User: The target is a type II toxin-antitoxin system RelE/ParE family toxin from a Deltaproteobacteria bacterium.

Target sequence: MSYCIQVHPEAGILLRTLAPYAVLRLGRALADLADTIGTASEGGVHDLRIDDCVVRFVVDHARRMLEVIHVEQREPLADPMYGLGSSR

Starting nanobody, numbered sequentially: QVQLQESGGGLVQAGGSLRLSCAASGRTSSLFIMGWFRQAPGKEREFVTAISLSSGSTNYADSVKGRFTISRDNAKNTAYLQMNSLKPEDTAVYYCAGFSLTRGTYGPLFQYWGQGTQVTVSS

Co-folded model of the target and the binder:
Amino acid sequence: MSYCIQVHPEAGILLRTLAPYAVLRLGRALADLADTIGTASEGGVHDLRIDDCVVRFVVDHARRMLEVIHVEQREPLADPMYGLGSSR
Amino acid sequence: QVQLQESGGGLVQAGGSLRLSCAASGRTSSLFIMGWFRQAPGKEREFVTAISLSSGSTNYADSVKGRFTISRDNAKNTAYLQMNSLKPEDTAVYYCAGFSLTRGTYGPLFQYWGQGTQVTVSS
């Protein structure tokens, strides 16, 4: 049985501001993760990076949920040395 | 919850046009994105185009820019994909996709898929 994806209010507001393709890519990645995560995953906080977006989510095994708590999209920059992977 | 039904697929000669429709039914007010993916035999499903139902903004895969146009009719809860200048490489099953947030701006996120409609472009 796959996990349900639960979006917290702050993350939901941010999702609605993203370009449509970004939402679709994030959504597919989250859905794929929810289908696989119940087999061997640690609980707790995780990050999912897709291109210029980072999604922070909590794995709640007891409730079989992925709780999306934050979404960040940085604007692409022409200089690839600037913002090297948004470390930190 | 939400059901998506594609229509409009078929066989067309290269250079021709088709218009696909994706009708949404059920709890459609929770949808905020609709879009199209496609899958050719032996290939992974790939993004084609999407539209925000709130802002109207759109995105297109590079391979279809200038040839395909996504639009919507909110009164009919339907997204359309106008495909012009079709090429044999466009041959695929086209899937409508939708994303919803059940409580408007938060809550359960659901991804919905249609059953797919075949588009075949002959040379």

Reply: All structures and binding effects here come from computation, not from measurement.

User: What happens with N59->I in the nanobody's CDR2 and L101->V in its CDR3?

Reply: N59 lies against target P20 and Y21 and hydrogen-bonds to the Y21 backbone, while L101 touches target V7. The variant is a poorer predicted binder, so the starting design remains the reference. No reliable pose emerges. Isoleucine cannot make the asparagine's side-chain hydrogen bond, which may matter, but either mutation could be responsible.

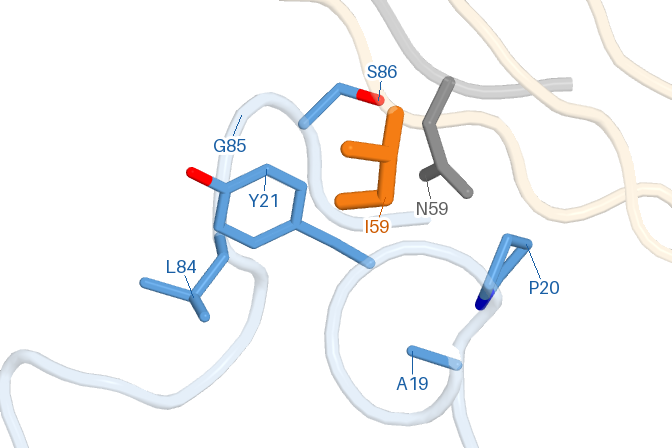
N59->I beside target A19, P20, Y21 and L84 to S86, with the old side chain gray, the new one orange and target residues blue. These views use one predicted model apiece and draw its polar contacts as dashes; some don't hold up in repeat predictions, and the text doesn't count them.

User: What about S57->R in CDR2 with Q111->F in CDR3?

Reply: S57 only grazes target P20, and Q111 skims G27, R28 and A31 on a target helix. Computed binding goes up sharply, and this variant becomes the reference. R57 rests on target A19 and P20, and F111 covers L24, G27, R28 and A31. Nanobody R45 gains a hydrogen bond to the R28 backbone, though F99 leaves L24. Both larger side chains probably fill underused space, with the ring suiting the exposed helix face beside G27.

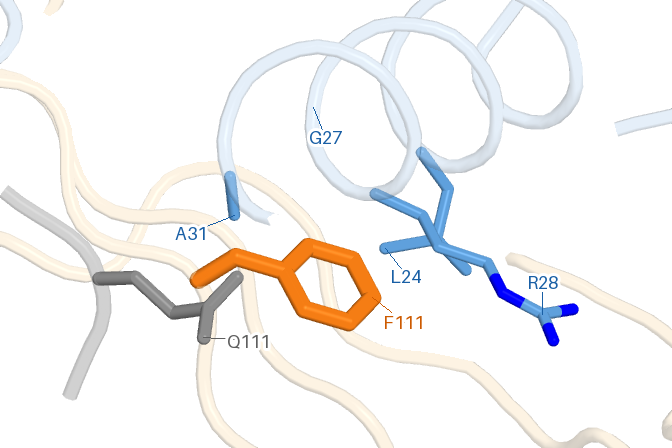
Q111->F with target L24, G27, R28 and A31.

User: And N59->M together with G107->Y?

Reply: N59 holds target Y21 by packing and a hydrogen bond, and G107 in CDR3 pairs backbone to backbone with V7 on a target strand. This variant is predicted to bind much worse, and its placement is uncertain. Methionine gives up the polar amide and tyrosine may strain the loop, but these effects cannot be separated.

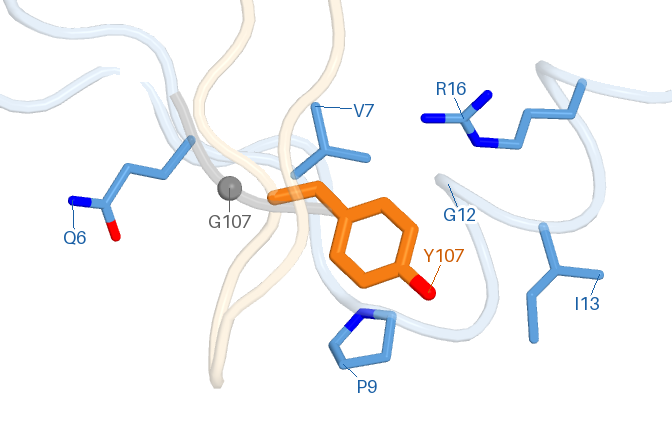
G107->Y near target Q6, V7, P9, G12, I13 and R16.

User: How do I51->L and Y106->N fare?

Reply: I51 in CDR2 is at the fringe of target P20, and Y106 in CDR3 leans on target P9. The pair is predicted to be deleterious. L51 stays as marginal as before, while N106 only brushes V7 and P9. Lost packing on P9 could contribute, though the mutation at 51 may also cost something.

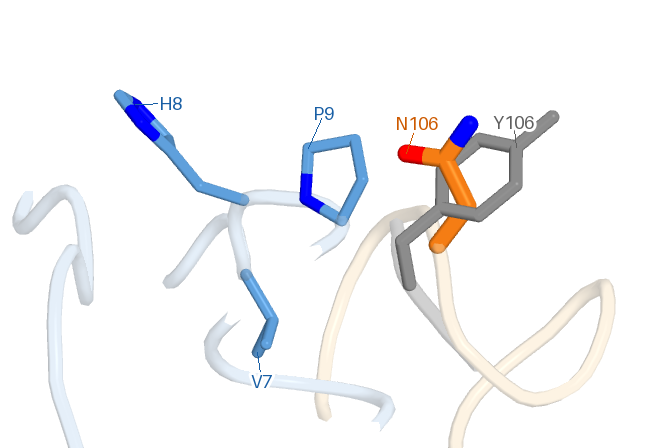
Y106->N with target V7, H8 and P9.

User: Suppose G107->Y is paired with G104->L.

Reply: G104 in CDR3 lightly touches target R16, and G107 makes its backbone bond with target V7. Computed binding drops steeply. L104 finds no lasting contact, Y107 keeps the bond, and nanobody L101 picks up R16. These contacts do not explain the drop. The loop may need glycine's flexibility at one or both positions.

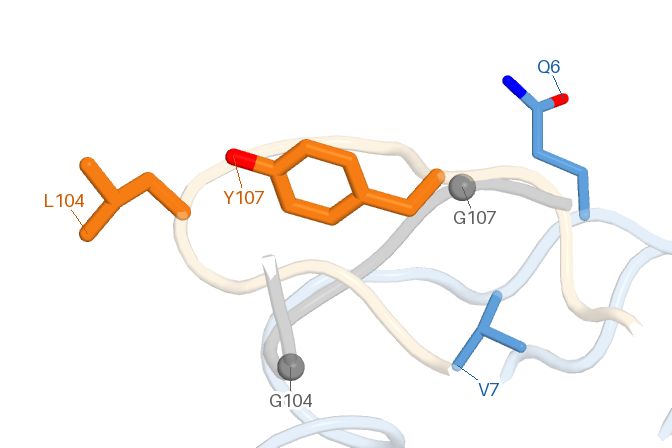
G107->Y and G104->L, with target Q6 and V7.

User: What do T58->A and F111->M do?

Reply: T58 in CDR2 hardly reaches target P20, whereas F111 covers target L24, G27, R28 and A31. The result is a poorer predicted binder. A58 has no consistent contact, M111 meets the same residues as the ring did, and nanobody R45 adds packing against R28. Flexible methionine may fit the helix less snugly, but T58->A could share the blame.

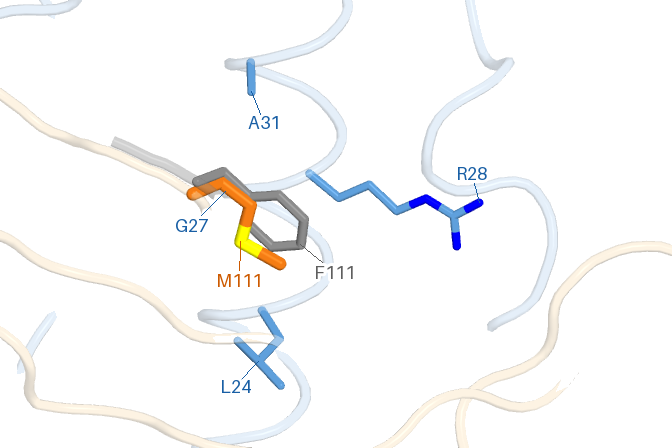
F111->M against target L24, G27, R28 and A31.

User: What about N59->K alone?

Reply: N59 sits against target Y21 and hydrogen-bonds to its backbone. Lysine is predicted to be strongly deleterious. It still touches Y21, but the bond is gone. This suggests that the site needs a short, precisely placed amide, which also fits the losses in the isoleucine and methionine variants.

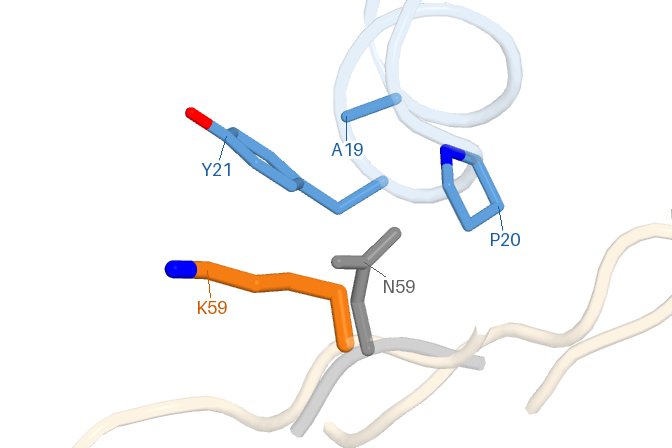
N59->K beside target A19, P20 and Y21.

User: And P108->Y in CDR3?

Reply: P108 rests on Q6 of the target strand. The variant is predicted to bind better and is the new reference. Y108 keeps that packing and adds a hydrogen bond to Q6, while nanobody L101 gains contact with target R16. Tyrosine probably suits this polar strand residue because it offers both a broad surface and a hydrogen-bonding group.

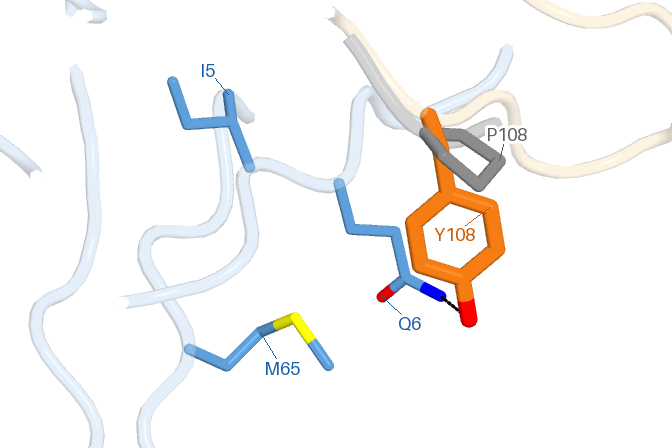
P108->Y with target I5, Q6 and M65.

User: What comes of F99->V with Y106->P, both in CDR3?

Reply: F99 contacts target V23 and G27, and Y106 now lies along target Q6, H8 and P9. Computed binding goes up, so both mutations enter the reference. V99 sits on V23 and L24, and P106 on Q6. Elsewhere in the nanobody, T105 takes over P9, F47 gains L24, and R45 is no longer close to the like charge of target R28. Valine may fit the hydrophobic helix face better and proline may stiffen the loop, but neither is isolated.

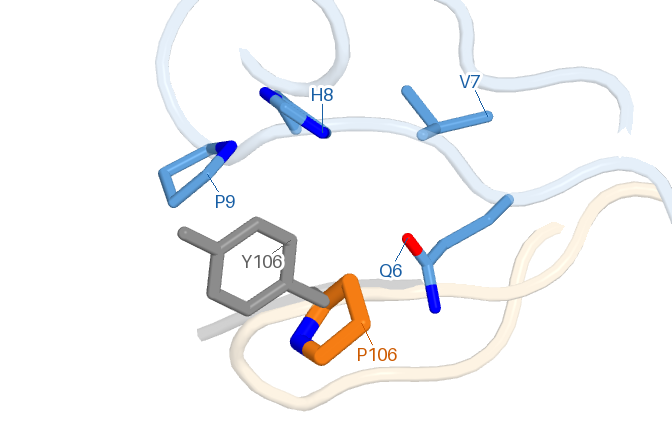
Y106->P with target Q6, V7, H8 and P9.

User: How about A50->I in CDR2 and G98->A in CDR3?

Reply: A50 packs against target P20, and G98 just reaches target L24. This is a much poorer predicted binder. I50 spreads over P20, Y21 and L24, nanobody S52 meets P20, and A98 makes no stable contact. However, R45 loses its bond to the target R28 backbone, and V99 loses V23. Extra bulk at either position may push the nanobody out of its fit on the helix.

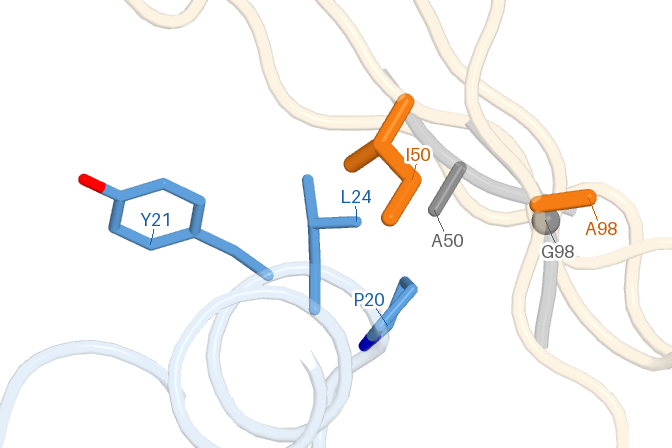
A50->I and G98->A, with target P20, Y21 and L24.

User: And A50->Q with L109->N?

Reply: A50 touches target P20. L109 in CDR3 pairs with the backbone of target I5 and packs against I5 and V7. The variant is predicted to bind far worse, and no dependable pose is found. Both mutations bring polar amides to hydrophobic contacts, so either could be costly.

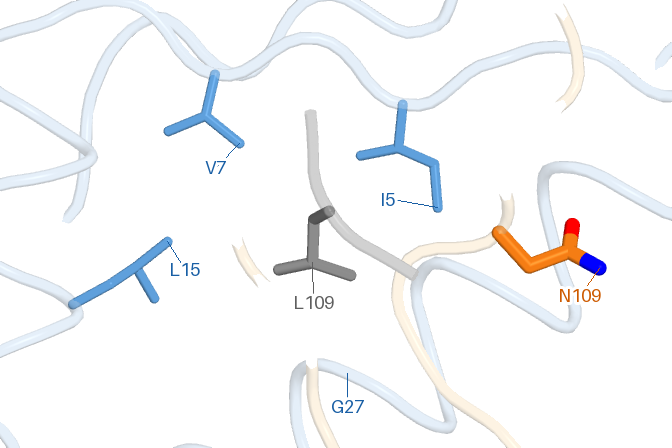
L109->N laid onto the reference's pose, with target I5, V7, L15 and G27.

User: What does A50->L do by itself?

Reply: Here too, the alanine's partner is target P20. Computed binding falls a long way. L50 reaches P20, Y21 and L24, nanobody N59 meets P20, and S54 and R57 bond to the backbones of target R16 and T17. Yet framework residues F37 and R45 lose their contacts with target R28, and F47 loses L24. A larger residue at 50 seems to tilt the framework away from the helix, and size could also account for the isoleucine and glutamine variants.

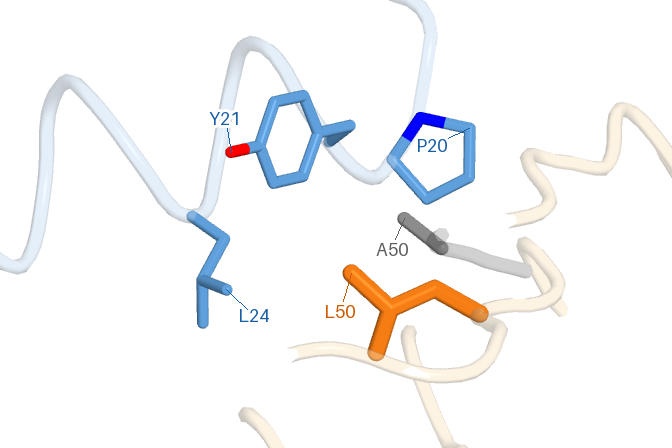
A50->L against target P20, Y21 and L24.

User: What about F32->S in CDR1?

Reply: F32 lies against target R16 and V23. The mutation is predicted to be roughly neutral, and the reference keeps F32. Serine makes no persistent contact, while nanobody L109 gains target G27. The ring apparently contributes little, or small adjustments elsewhere make up for it.

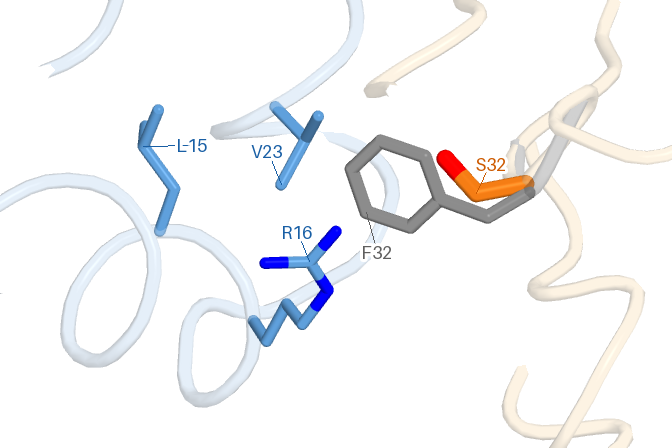
F32->S near target L15, R16 and V23.

User: What if F111->Q restores the starting residue?

Reply: F111 spans target L24, G27, R28 and A31. The reversal is predicted to bind worse. Q111 keeps G27 and R28 and hydrogen-bonds to the R28 backbone, but lets go of L24 and A31. Nanobody F37 also loses R28, and F47 loses L24. This isolates a benefit of phenylalanine, probably because hydrophobic coverage is worth more here than the hydrogen bond.

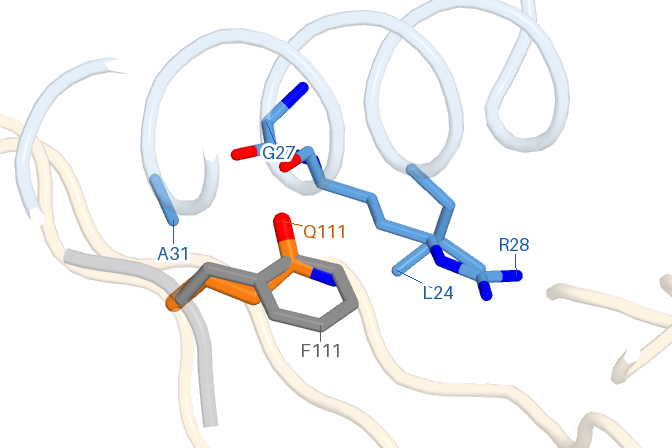
F111->Q with target L24, G27, R28 and A31.

User: And V99->L with F111->Y?

Reply: V99 touches target V23 and L24, and F111 covers the helix from L24 to A31. Computed binding goes down. L99 trades L24 for G27, Y111 keeps the phenylalanine's partners, and nanobody R45 again comes near the positive charge of target R28. Leucine resembles the earlier F99 in these effects, hinting that 99 prefers a compact residue, although the added hydroxyl at 111 could also be unfavorable.

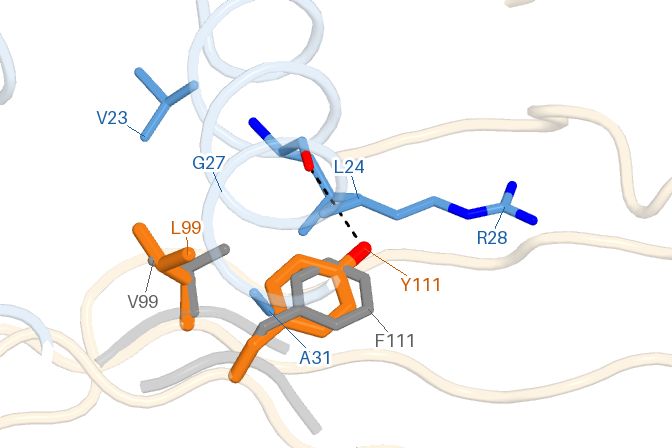
F111->Y and V99->L, with target V23, L24, G27, R28 and A31.

User: How does L109->K fare?

Reply: L109 bonds to the backbone of target I5 and packs against I5 and V7. With lysine, the nanobody is a far poorer predicted binder. K109 holds no steady contact, and neighboring F110 moves onto target I5, V7 and L15. L101 loses its bond to target R16, T105 loses P9, and P106 loses Q6. The hydrophobic site probably rejects the charge and forces CDR3 to rearrange, in keeping with the asparagine variant.

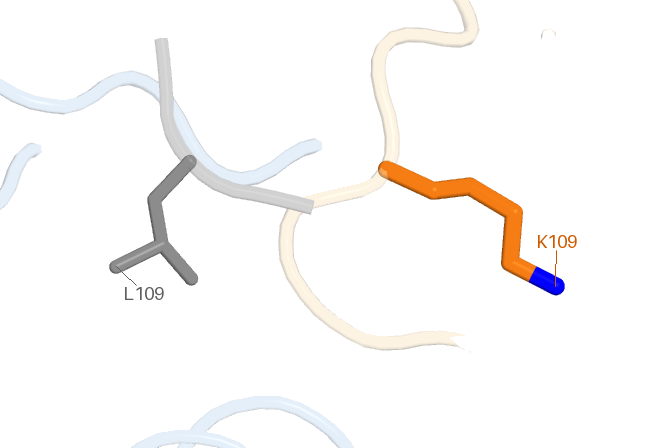
L109->K with the old binder laid onto the new pose, where no target residue is close enough to be drawn.

User: Which design is best overall?

Reply: It is the reference carrying S57->R, F99->V, Y106->P, P108->Y and Q111->F. It is predicted to bind far better than the start, with a confidently modelled interface.

Its sequence: QVQLQESGGGLVQAGGSLRLSCAASGRTSSLFIMGWFRQAPGKEREFVTAISLSSGRTNYADSVKGRFTISRDNAKNTAYLQMNSLKPEDTAVYYCAGVSLTRGTPGYLFFYWGQGTQVTVSS

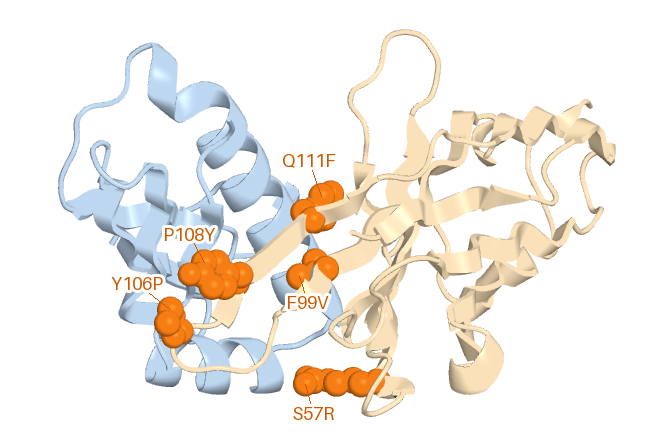
The whole final complex, with the target pale blue, the nanobody pale orange and side chains that differ from the start as orange spheres.

User: What does this target want from a binder?

Reply: The predictions favor a hold on both the target's I5 to V7 strand and its P20 to A31 helix. Along the strand, nanobody G107 and L109 supply backbone hydrogen bonds. Position 109 favors a hydrophobic side chain, and 108 a tyrosine that bonds to target Q6 and also reaches M65.

On the helix, nanobody I33, F37, F47, V99 and F111 surround target L24. Phenylalanine is the favored residue at 111, position 50 should stay small against target P20, and 59 needs asparagine's bond to the Y21 backbone. R57, V99 and P106 belong to improved variants, though their individual contributions are unresolved, and F32 appears dispensable.

The predictions argue against bulk at 50, polar or charged residues at 109, and replacing N59 or F111. Less directly, they discourage replacing the CDR3 glycines. Added contacts are not expected to help if they pull the framework off target L24 and R28.